The target is a DUF551 domain-containing protein from Pseudomonadaceae, possibly one domain of a longer chain. DUF marks a domain of unknown function. The binder is a nanobody, a single antibody domain that reaches its target mainly through three loops, CDR1 to CDR3.

Target sequence: MSEWISVETALPSDEEGTVAVLTKENDVLTAWATYWSGARSDFACWTFPHPDDDDSVVTHWCRLPPLPKA

Starting nanobody: QVQLQESGGGLVQPGGSLRLSCAASGDFLSLKAVGWYRQAPGHQRELVAVKRKNYFDRYTESVKGRFTISRDNARKMVYLQMNSLKPEDTAVYYCNAVRVPDRRPGAEPEDYWGQGTQVTVSS

Co-folded model of the target and the binder:
């Protein structure tokens, strides 16, 4: 069962890849959490496939189901 | 490509205020995050404040309620308003900006840094 997780509770790990996100405007989009690597090793920002979405404030996220088989 | 130039540092008495400015050149609107870091002699550089386009602002605990980060896209400026300054705020303050040029999961962000501006709080 998928559940929306508040970004204030947790962020997806860098291994989660693309997740579903809920925005402040109640839009559902896909995005991924972008992290610094190495010694800095912290959350940098949310990244969207389309740059027009870059101002969308993410409030919740959830894991996507596995891709369907071909 | 983005270049950052800080200004507004100086000498101030405890309890005073300063406003730091950071002028950006280049593609300002593509910046995913802007922020301020500081480094005191003998210490590592530390986060002071960060403003992200698509996430909430973050402040280091010692400055919450006293410092405010802001971003002016039209003027390509980032500001840090510093109120109720204390001697422990003495440091070189650096403007920081973040891009993510590769839009793929797992891609590494890029940092841009200014040269720094000195803030000295002394009685």
């Amino acid at each position: 069962m998928s559940e929306w997780i508040s970004v204030e509770t947790a962020l997806p790990s860098d291994e989660e890849g693309t997740v579903a996100v809920l925005t402040k405007e109640n839009d559902v989009l896909t995005a991924w959490a972008t992290y610094w690597s190495g010694a800095r090793s912290d959350f940098a920002c949310w990244t969207f496939p389309h740059p027009d979405d870059d101002d969308s404030v993410v409030t919740h996220w959830c894991r996507l189901p596995p891709l369907p088989k071909a | 490509q983005v270049q950052l130039q800080e200004s507004g540092g100086g000498l101030v008495q405890p309890g005073g205020s300063l406003r730091l400015s950071c002028a950006a050149s280049g593609d300002f609107l593509s910046l995913k995050a802007v922020g301020w870091y500081r480094q005191a002699p003998g210490h590592q550089r530390e986060l002071v404040a960060v403003k992200r386009k698509n996430y909430f602002d973050r402040y280091t605990e010692s400055v919450k309620g006293r410092f405010t980060i802001s971003r002016d896209n039209a003027r390509k400026m980032v500001y840090l308003q510093m109120n109720s300054l204390k001697p422990e705020d003495t440091a070189v303050y650096y403007c920081n900006a973040v891009r993510v040029p590769d839009r793929r999961p797992g891609a590494e962000p890029e940092d841009y840094w200014g040269q720094g501006t000195q803030v000295t709080v002394s009685s």

Residues are numbered sequentially along each chain, not by an antibody scheme. Every structure and every verdict on binding below was computed, and nothing was measured.

The site on the target is an aromatic surface with charge around it. Strands supply W32, T34, Y35 and W36, then D42 through T47; a helix adds P51 and D54; loops bring E8, R40, F48, D55 and V58, among others. In the starting model, CDR1 of the binder placed K32 beside target D54. CDR2 laid R52 on F43, N54 on W46 and F48, and F56 on E8. CDR3 covered the tryptophans with V98, P105 and P109, while its R103 and D111 formed salt bridges with D54 and R40. Each mutant was compared with the running best, which at the outset was this starting design.

### N54V

Scoring N54V suggested poorer predicted binding to the target. In CDR2, the binder's N54 had touched W46 and F48, its side chain hydrogen-bonding to the backbone of W46 and D54, and its backbone had paired with that of V58. Valine cannot make those side-chain hydrogen bonds, which may have contributed, but the model did not place V54 reliably enough to read its contacts. The running best stayed as it was.

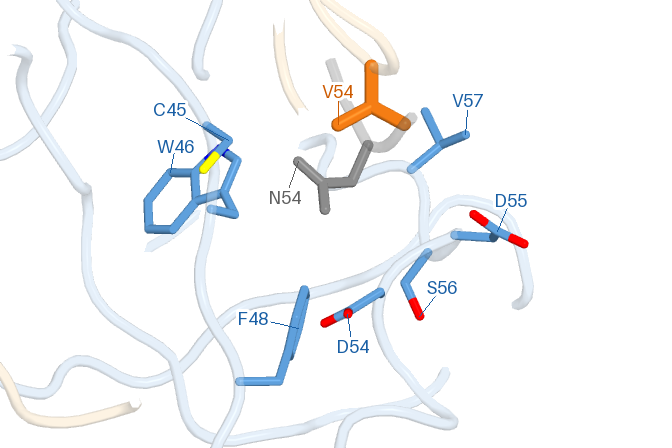
Close-up of N54V, with the old side chain in gray, the new one in orange and target residues including W46, F48 and D54 in blue. These views use one predicted model apiece and draw its polar contacts as dashes; the text counts only contacts that most of the models share.

### N54F with D111S

Summary for N54F with D111S: a neutral change, as predicted. F54 left W46 and F48 for target D55 and V57, without the asparagine's hydrogen bonds. In CDR3, S111 kept only a faint contact with W36 and lost the salt bridge D111 had made with R40. The whole pose shifted, bringing the binder's A33 and V50 against W36. These new nonpolar contacts may have offset the losses, though the pair cannot be separated. Neither substitution was carried forward.

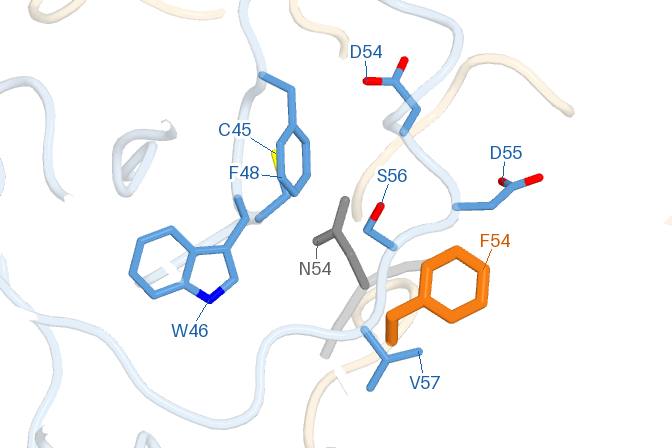
Close-up of N54F, with target residues including W46, F48, D55 and V57.

### R104Y with P105Y

Consider R104Y with P105Y. Relative to the running best, the predicted affinity of this binder for the target was neither raised nor lowered. Both positions sit in CDR3 over target W32, where R104 had made a hydrogen bond through its own backbone and P105 had lain against the ring. Y104 hardly met W32, while Y105 kept that contact and added D14 and G17. An aromatic ring at 105 plausibly suits a tryptophan, but contacts in CDR1 and CDR2 also rearranged, with N54 giving up its hydrogen bond to the W46 backbone. The running best was unchanged.

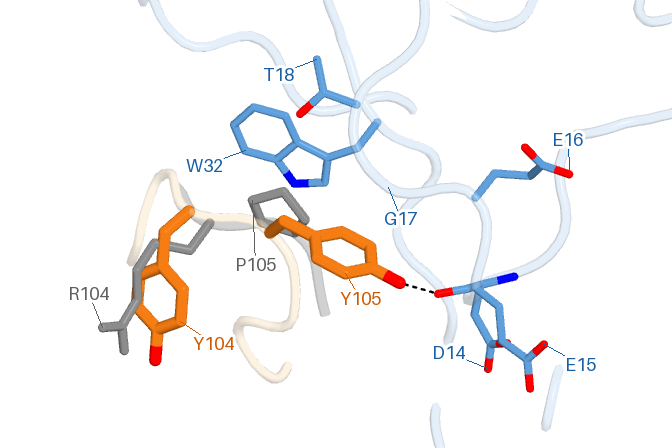
Close-up of R104Y and P105Y, with target residues including D14, G17 and W32.

### R52L with R104G

Scoring R52L with R104G suggested poorer predicted binding to the target. In CDR2, the side chain of R52 had rested on F43 and hydrogen-bonded to the backbone of F43 and A44; R104 had its backbone bond to W32. Leucine cannot replace the arginine's hydrogen bonds, a possible factor, but neither new residue was placed with confidence, and the two were not tested apart. The running best was retained.

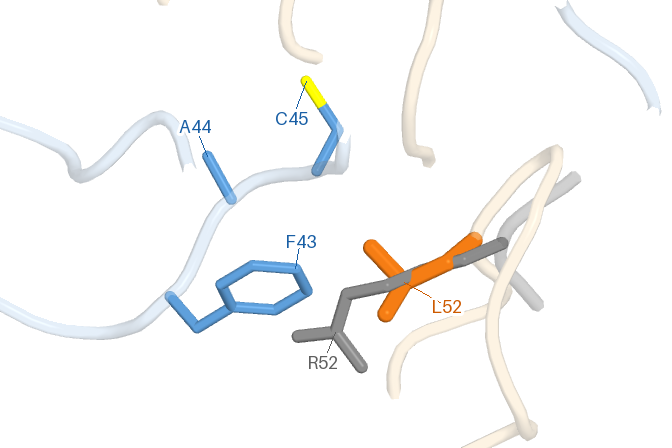
Close-up of R52L, with target residues F43, A44 and C45.

### F56R with R99E

Summary for F56R with R99E: a predicted improvement. In CDR2, F56 had leaned on target E8; R56 formed a salt bridge with it instead. In CDR3, position 99 had no lasting contact with the target before or after. Opposite charges at 56 and E8 offer a likely reason, but R99E was never tested separately, so the credit remains shared. R52 also lost its hydrogen bond to the A44 backbone. Both substitutions were carried forward into a new running best.

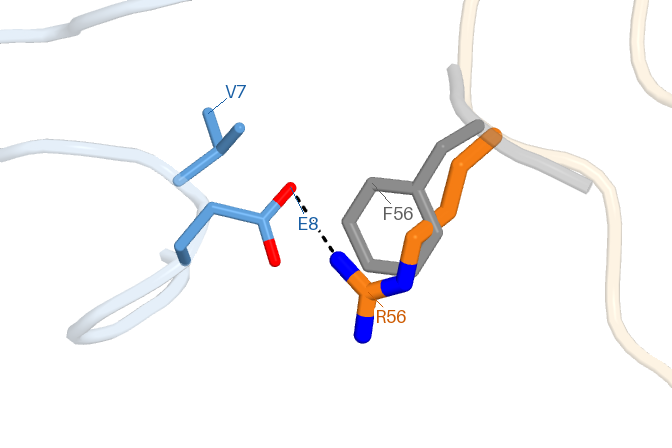
Close-up of F56R, with target residues V7 and E8.

### N54M

Consider N54M. Relative to the running best, the predicted affinity of this binder for the target was neither raised nor lowered. M54 gave up the asparagine's hydrogen bonds and its contacts with W46 and F48, settling against D55 and V57, just as phenylalanine had. Its long nonpolar side chain may have made up for the lost polar contacts. Elsewhere, the binder's K53 gained a salt bridge with D55, while D111 lost its contact with W36. Asparagine stayed at 54.

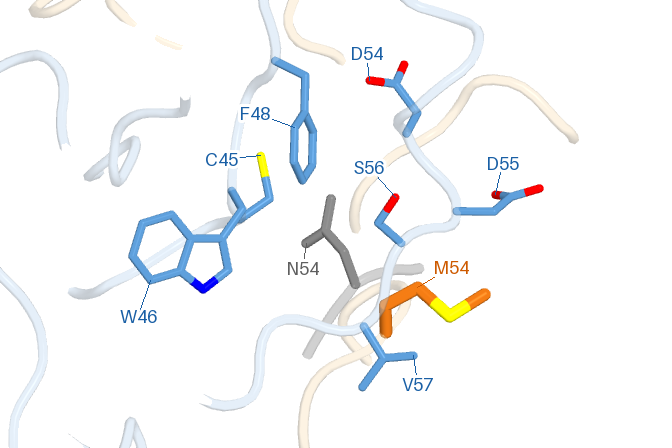
Close-up of N54M, with target residues including W46, F48, D55 and V57.

### R103L

Scoring R103L suggested unchanged predicted binding to the target. In CDR3, R103 had bridged to D54, hydrogen-bonded through its side chain to the backbone of F48, and rested on P51. L103 kept only the P51 contact. Leucine's nonpolar bulk suits a proline, which may have cushioned the loss of charge. The running best kept its arginine.

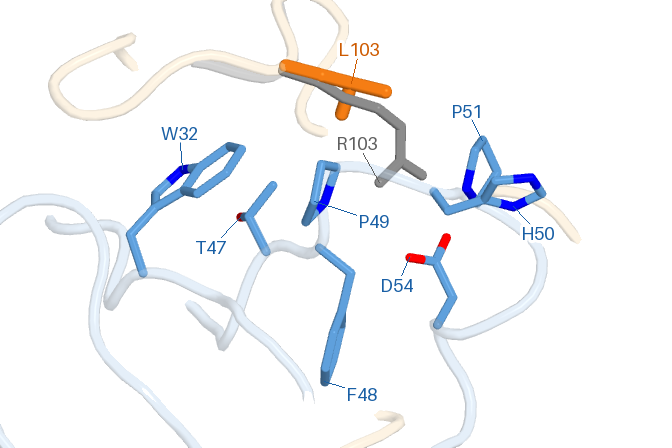
Close-up of R103L, with target residues including F48, P51 and D54.

### K32Q

Summary for K32Q: a predicted improvement. In CDR1, K32 had touched C45 and D54, formed a salt bridge with D54, and hydrogen-bonded to T47 and the backbone of W46. Q32 kept both contacts but exchanged the salt bridge for a hydrogen bond to D54, losing the other two bonds. Fewer polar contacts do not explain a gain. One possibility is that the lysine's charge was dispensable, since the binder's R103 still bridged to D54. The substitution was carried forward.

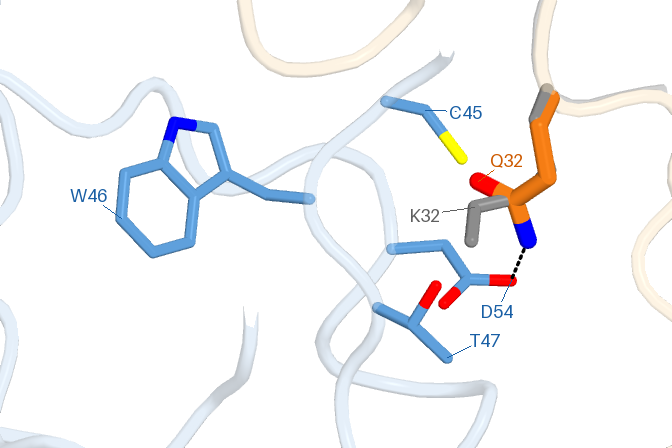
Close-up of K32Q, with target residues C45, W46, T47 and D54.

### R52W with R103Y

Consider R52W with R103Y. Relative to the running best, the predicted affinity of this binder for the target was lowered. By this stage R52 touched only F43. W52 kept that contact, added C45, and hydrogen-bonded to the backbone of A44. Y103 reached T47, P51 and D54, with a hydrogen bond to D54 in place of the salt bridge, but lost the bond to the F48 backbone. The richer contacts at 52 do not account for the decline; the lost charge pairing at 103 might, though the two were not separated. Both were dropped.

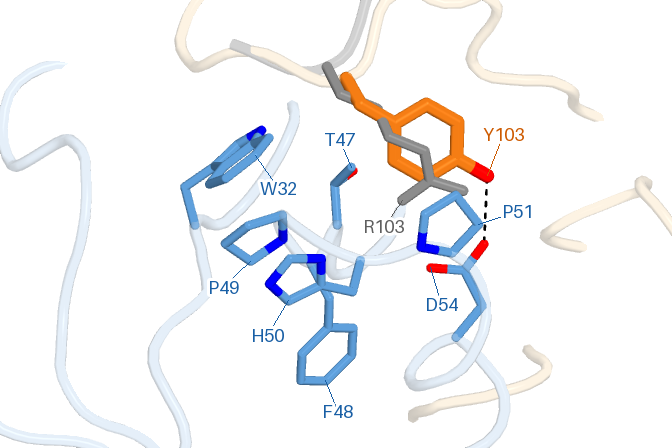
Close-up of R103Y, with target residues including T47, F48, P51 and D54.

### R103K with D111E

Scoring R103K with D111E suggested far poorer predicted binding to the target. K103 preserved the salt bridge with D54 but not the contacts with P51 and the F48 backbone. E111 still lay on W36, yet exchanged its salt bridge with R40 for hydrogen bonds to S37. Retaining each charge did not retain each residue's contacts, which may be why the pair fared badly; neither can be blamed alone. The running best stood.

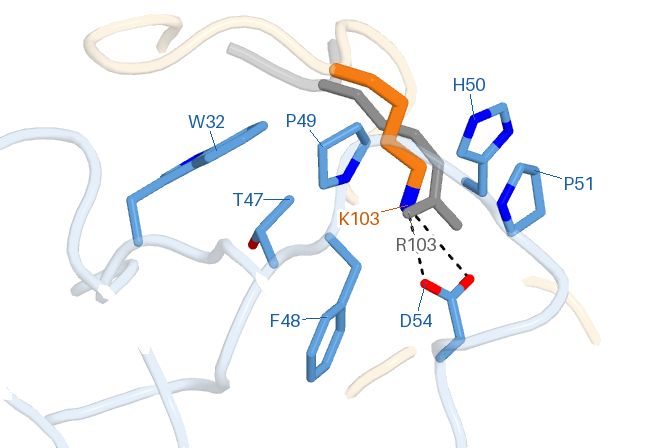
Close-up of R103K, with target residues including F48, P51 and D54.

### R52L with V98P

Summary for R52L with V98P: a severe setback, by prediction. R52 had touched F43, and V98 in CDR3 had covered W36. Neither L52 nor P98 was placed reliably, so the contacts cannot explain the result or divide the blame. Neither substitution was kept.

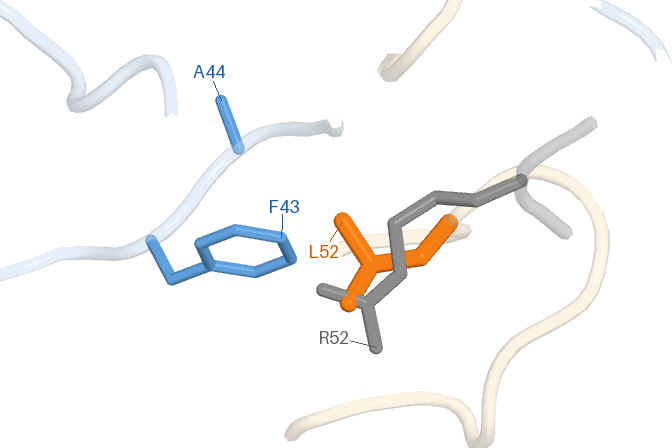
Close-up of R52L, with target residues F43 and A44.

### R52Y

Consider R52Y. Relative to the running best, the predicted affinity of this binder for the target was raised, and by a wide margin. R52 had touched F43 alone; Y52 spread over F43, A44 and C45. An aromatic side chain plausibly suits this strand better than a charged one. Nearby, the binder's R58 gained a salt bridge with D42, K53 met D55, and P109 reached A44. As a lone substitution, R52Y takes the credit, and it was carried forward.

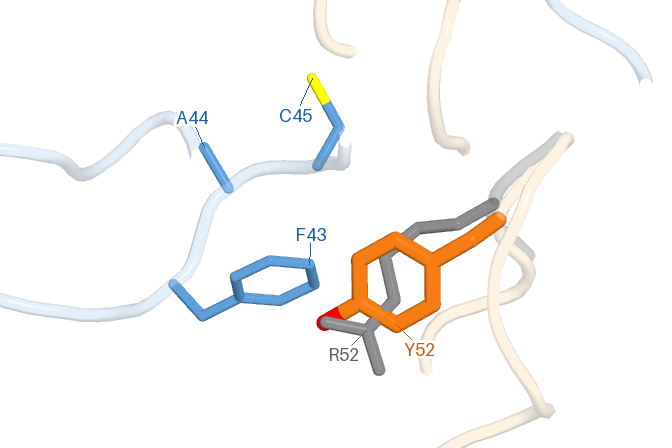
Close-up of R52Y, with target residues F43, A44 and C45.

### R104V

Scoring R104V suggested unchanged predicted binding to the target. In this background R104 made only slight contact with W32, and so did V104. With so little at stake there, a change of size and charge would be expected to matter little. Arginine stayed.

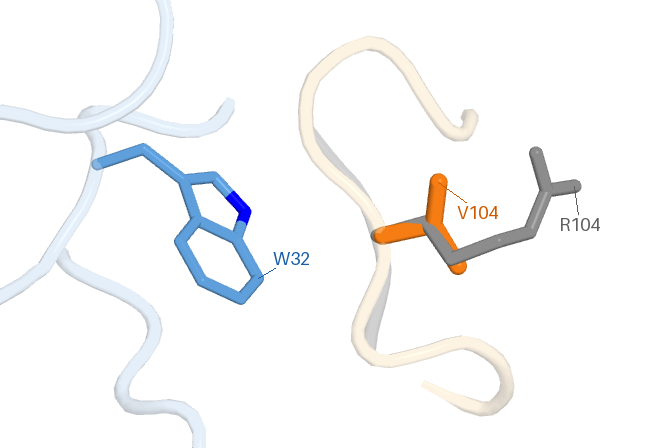
Close-up of R104V, with target residue W32.

### R103S with P109V

Summary for R103S with P109V: a severe setback, by prediction. R103 had touched T47 and P51, bridged to D54 and bonded to the F48 backbone; S103 only grazed W32, T47 and F48. P109 had covered T34, Y35, W36 and A44, of which V109 kept W36 and A44. Serine is small and uncharged, so it could not fill the arginine's role, but how much of the loss belongs to each position is unknown. Both were rejected.

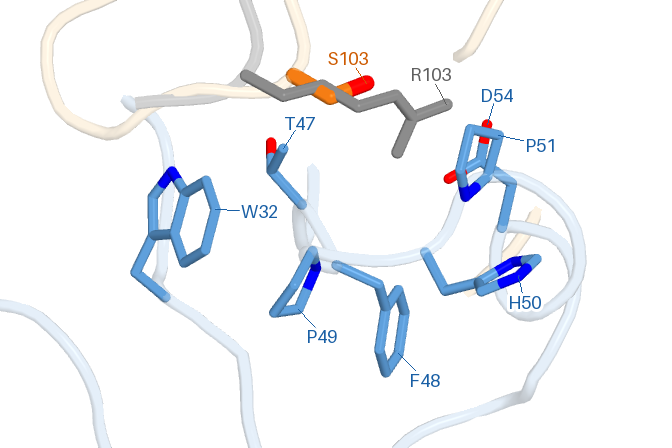
Close-up of R103S, with target residues including T47, F48, P51 and D54.

### P105L

Consider P105L. Relative to the running best, the predicted affinity of this binder for the target was greatly lowered. P105 had lain on W32, whereas L105 held no lasting contact with the target. Q32 also lost its contacts with D54, and Y52 its contact with C45. Leucine is nonpolar too, so greasiness alone was apparently not enough at 105. Proline stayed.

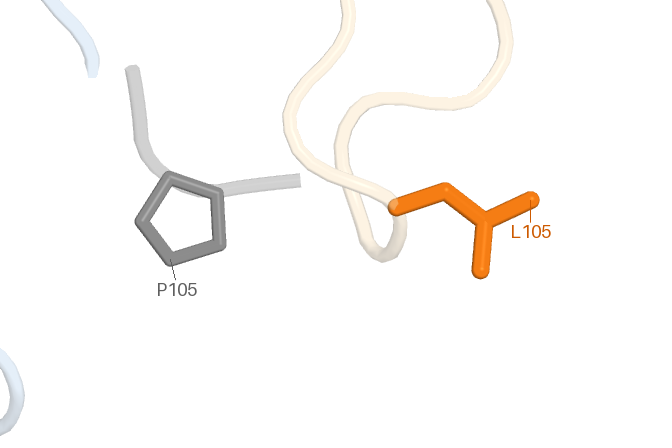
Close-up of P105L, with the old binder laid onto the new pose and no target residue close enough to be drawn.

### P105G

Scoring P105G suggested far poorer predicted binding to the target. G105 has no side chain to lay on W32 and only skimmed it, the likeliest reason for the loss. Q32 also lost its contact with D54, and R103 its contact with T47. The running best kept P105.

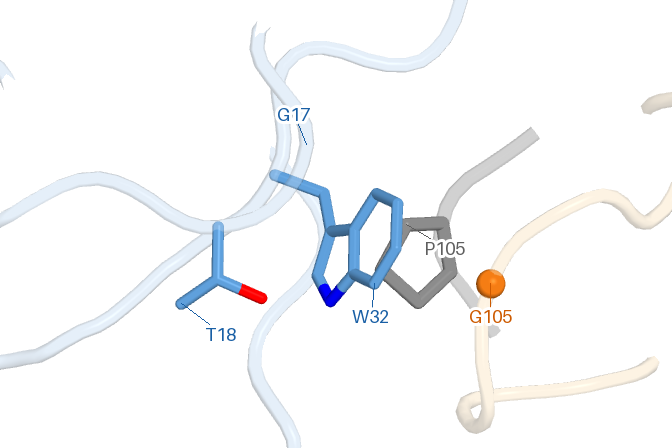
Close-up of P105G, with target residues G17, T18 and W32.

### The final design

The overall best was the R52Y mutant, which also carried K32Q, F56R and R99E. It was predicted to bind far better than the starting design, with a confidently modelled interface.

Final nanobody: QVQLQESGGGLVQPGGSLRLSCAASGDFLSLQAVGWYRQAPGHQRELVAVKYKNYRDRYTESVKGRFTISRDNARKMVYLQMNSLKPEDTAVYYCNAVEVPDRRPGAEPEDYWGQGTQVTVSS

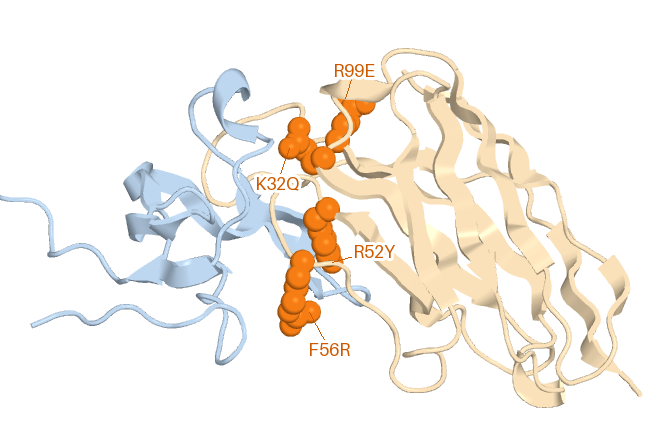
The whole final complex, with the target in pale blue, the binder in pale orange and the side chains that differ from the start as orange spheres.

### What this target wants from a binder

The predictions favor a binder that lays rings and nonpolar side chains on the target's aromatic strands and sets charges against its charged rim. The clearest single position is 52, where tyrosine over F43, A44 and C45 was strongly favored. Leucine there failed twice, each time with a partner, and tryptophan failed alongside R103Y, so neither has been judged alone.

At 105, proline on W32 is favored. Leucine and glycine were both predicted to be costly, while tyrosine was tolerated beside R104Y in an earlier background. Position 104 itself looks permissive.

Around the rim, arginine at 56 pairs with E8, though its gain was shared with R99E. At 32, neutral glutamine was favored over lysine beside D54. Arginine at 103 is the safe choice: leucine was tolerated before K32Q came in, but lysine, tyrosine and serine all appeared in losing pairs. At 54, asparagine remains sound; methionine was neutral, as was phenylalanine with D111S, but the shorter valine was not.

V98 and P109 on W36, and D111 against R40, are best left alone, though their changes were only tested in pairs. Y55, on V7, L11, F43 and W46, and E108, bonded to S37, were never varied, so their importance is only inferred from the model. Above all, the predictions warn against judging a substitution by its charge or contact count alone.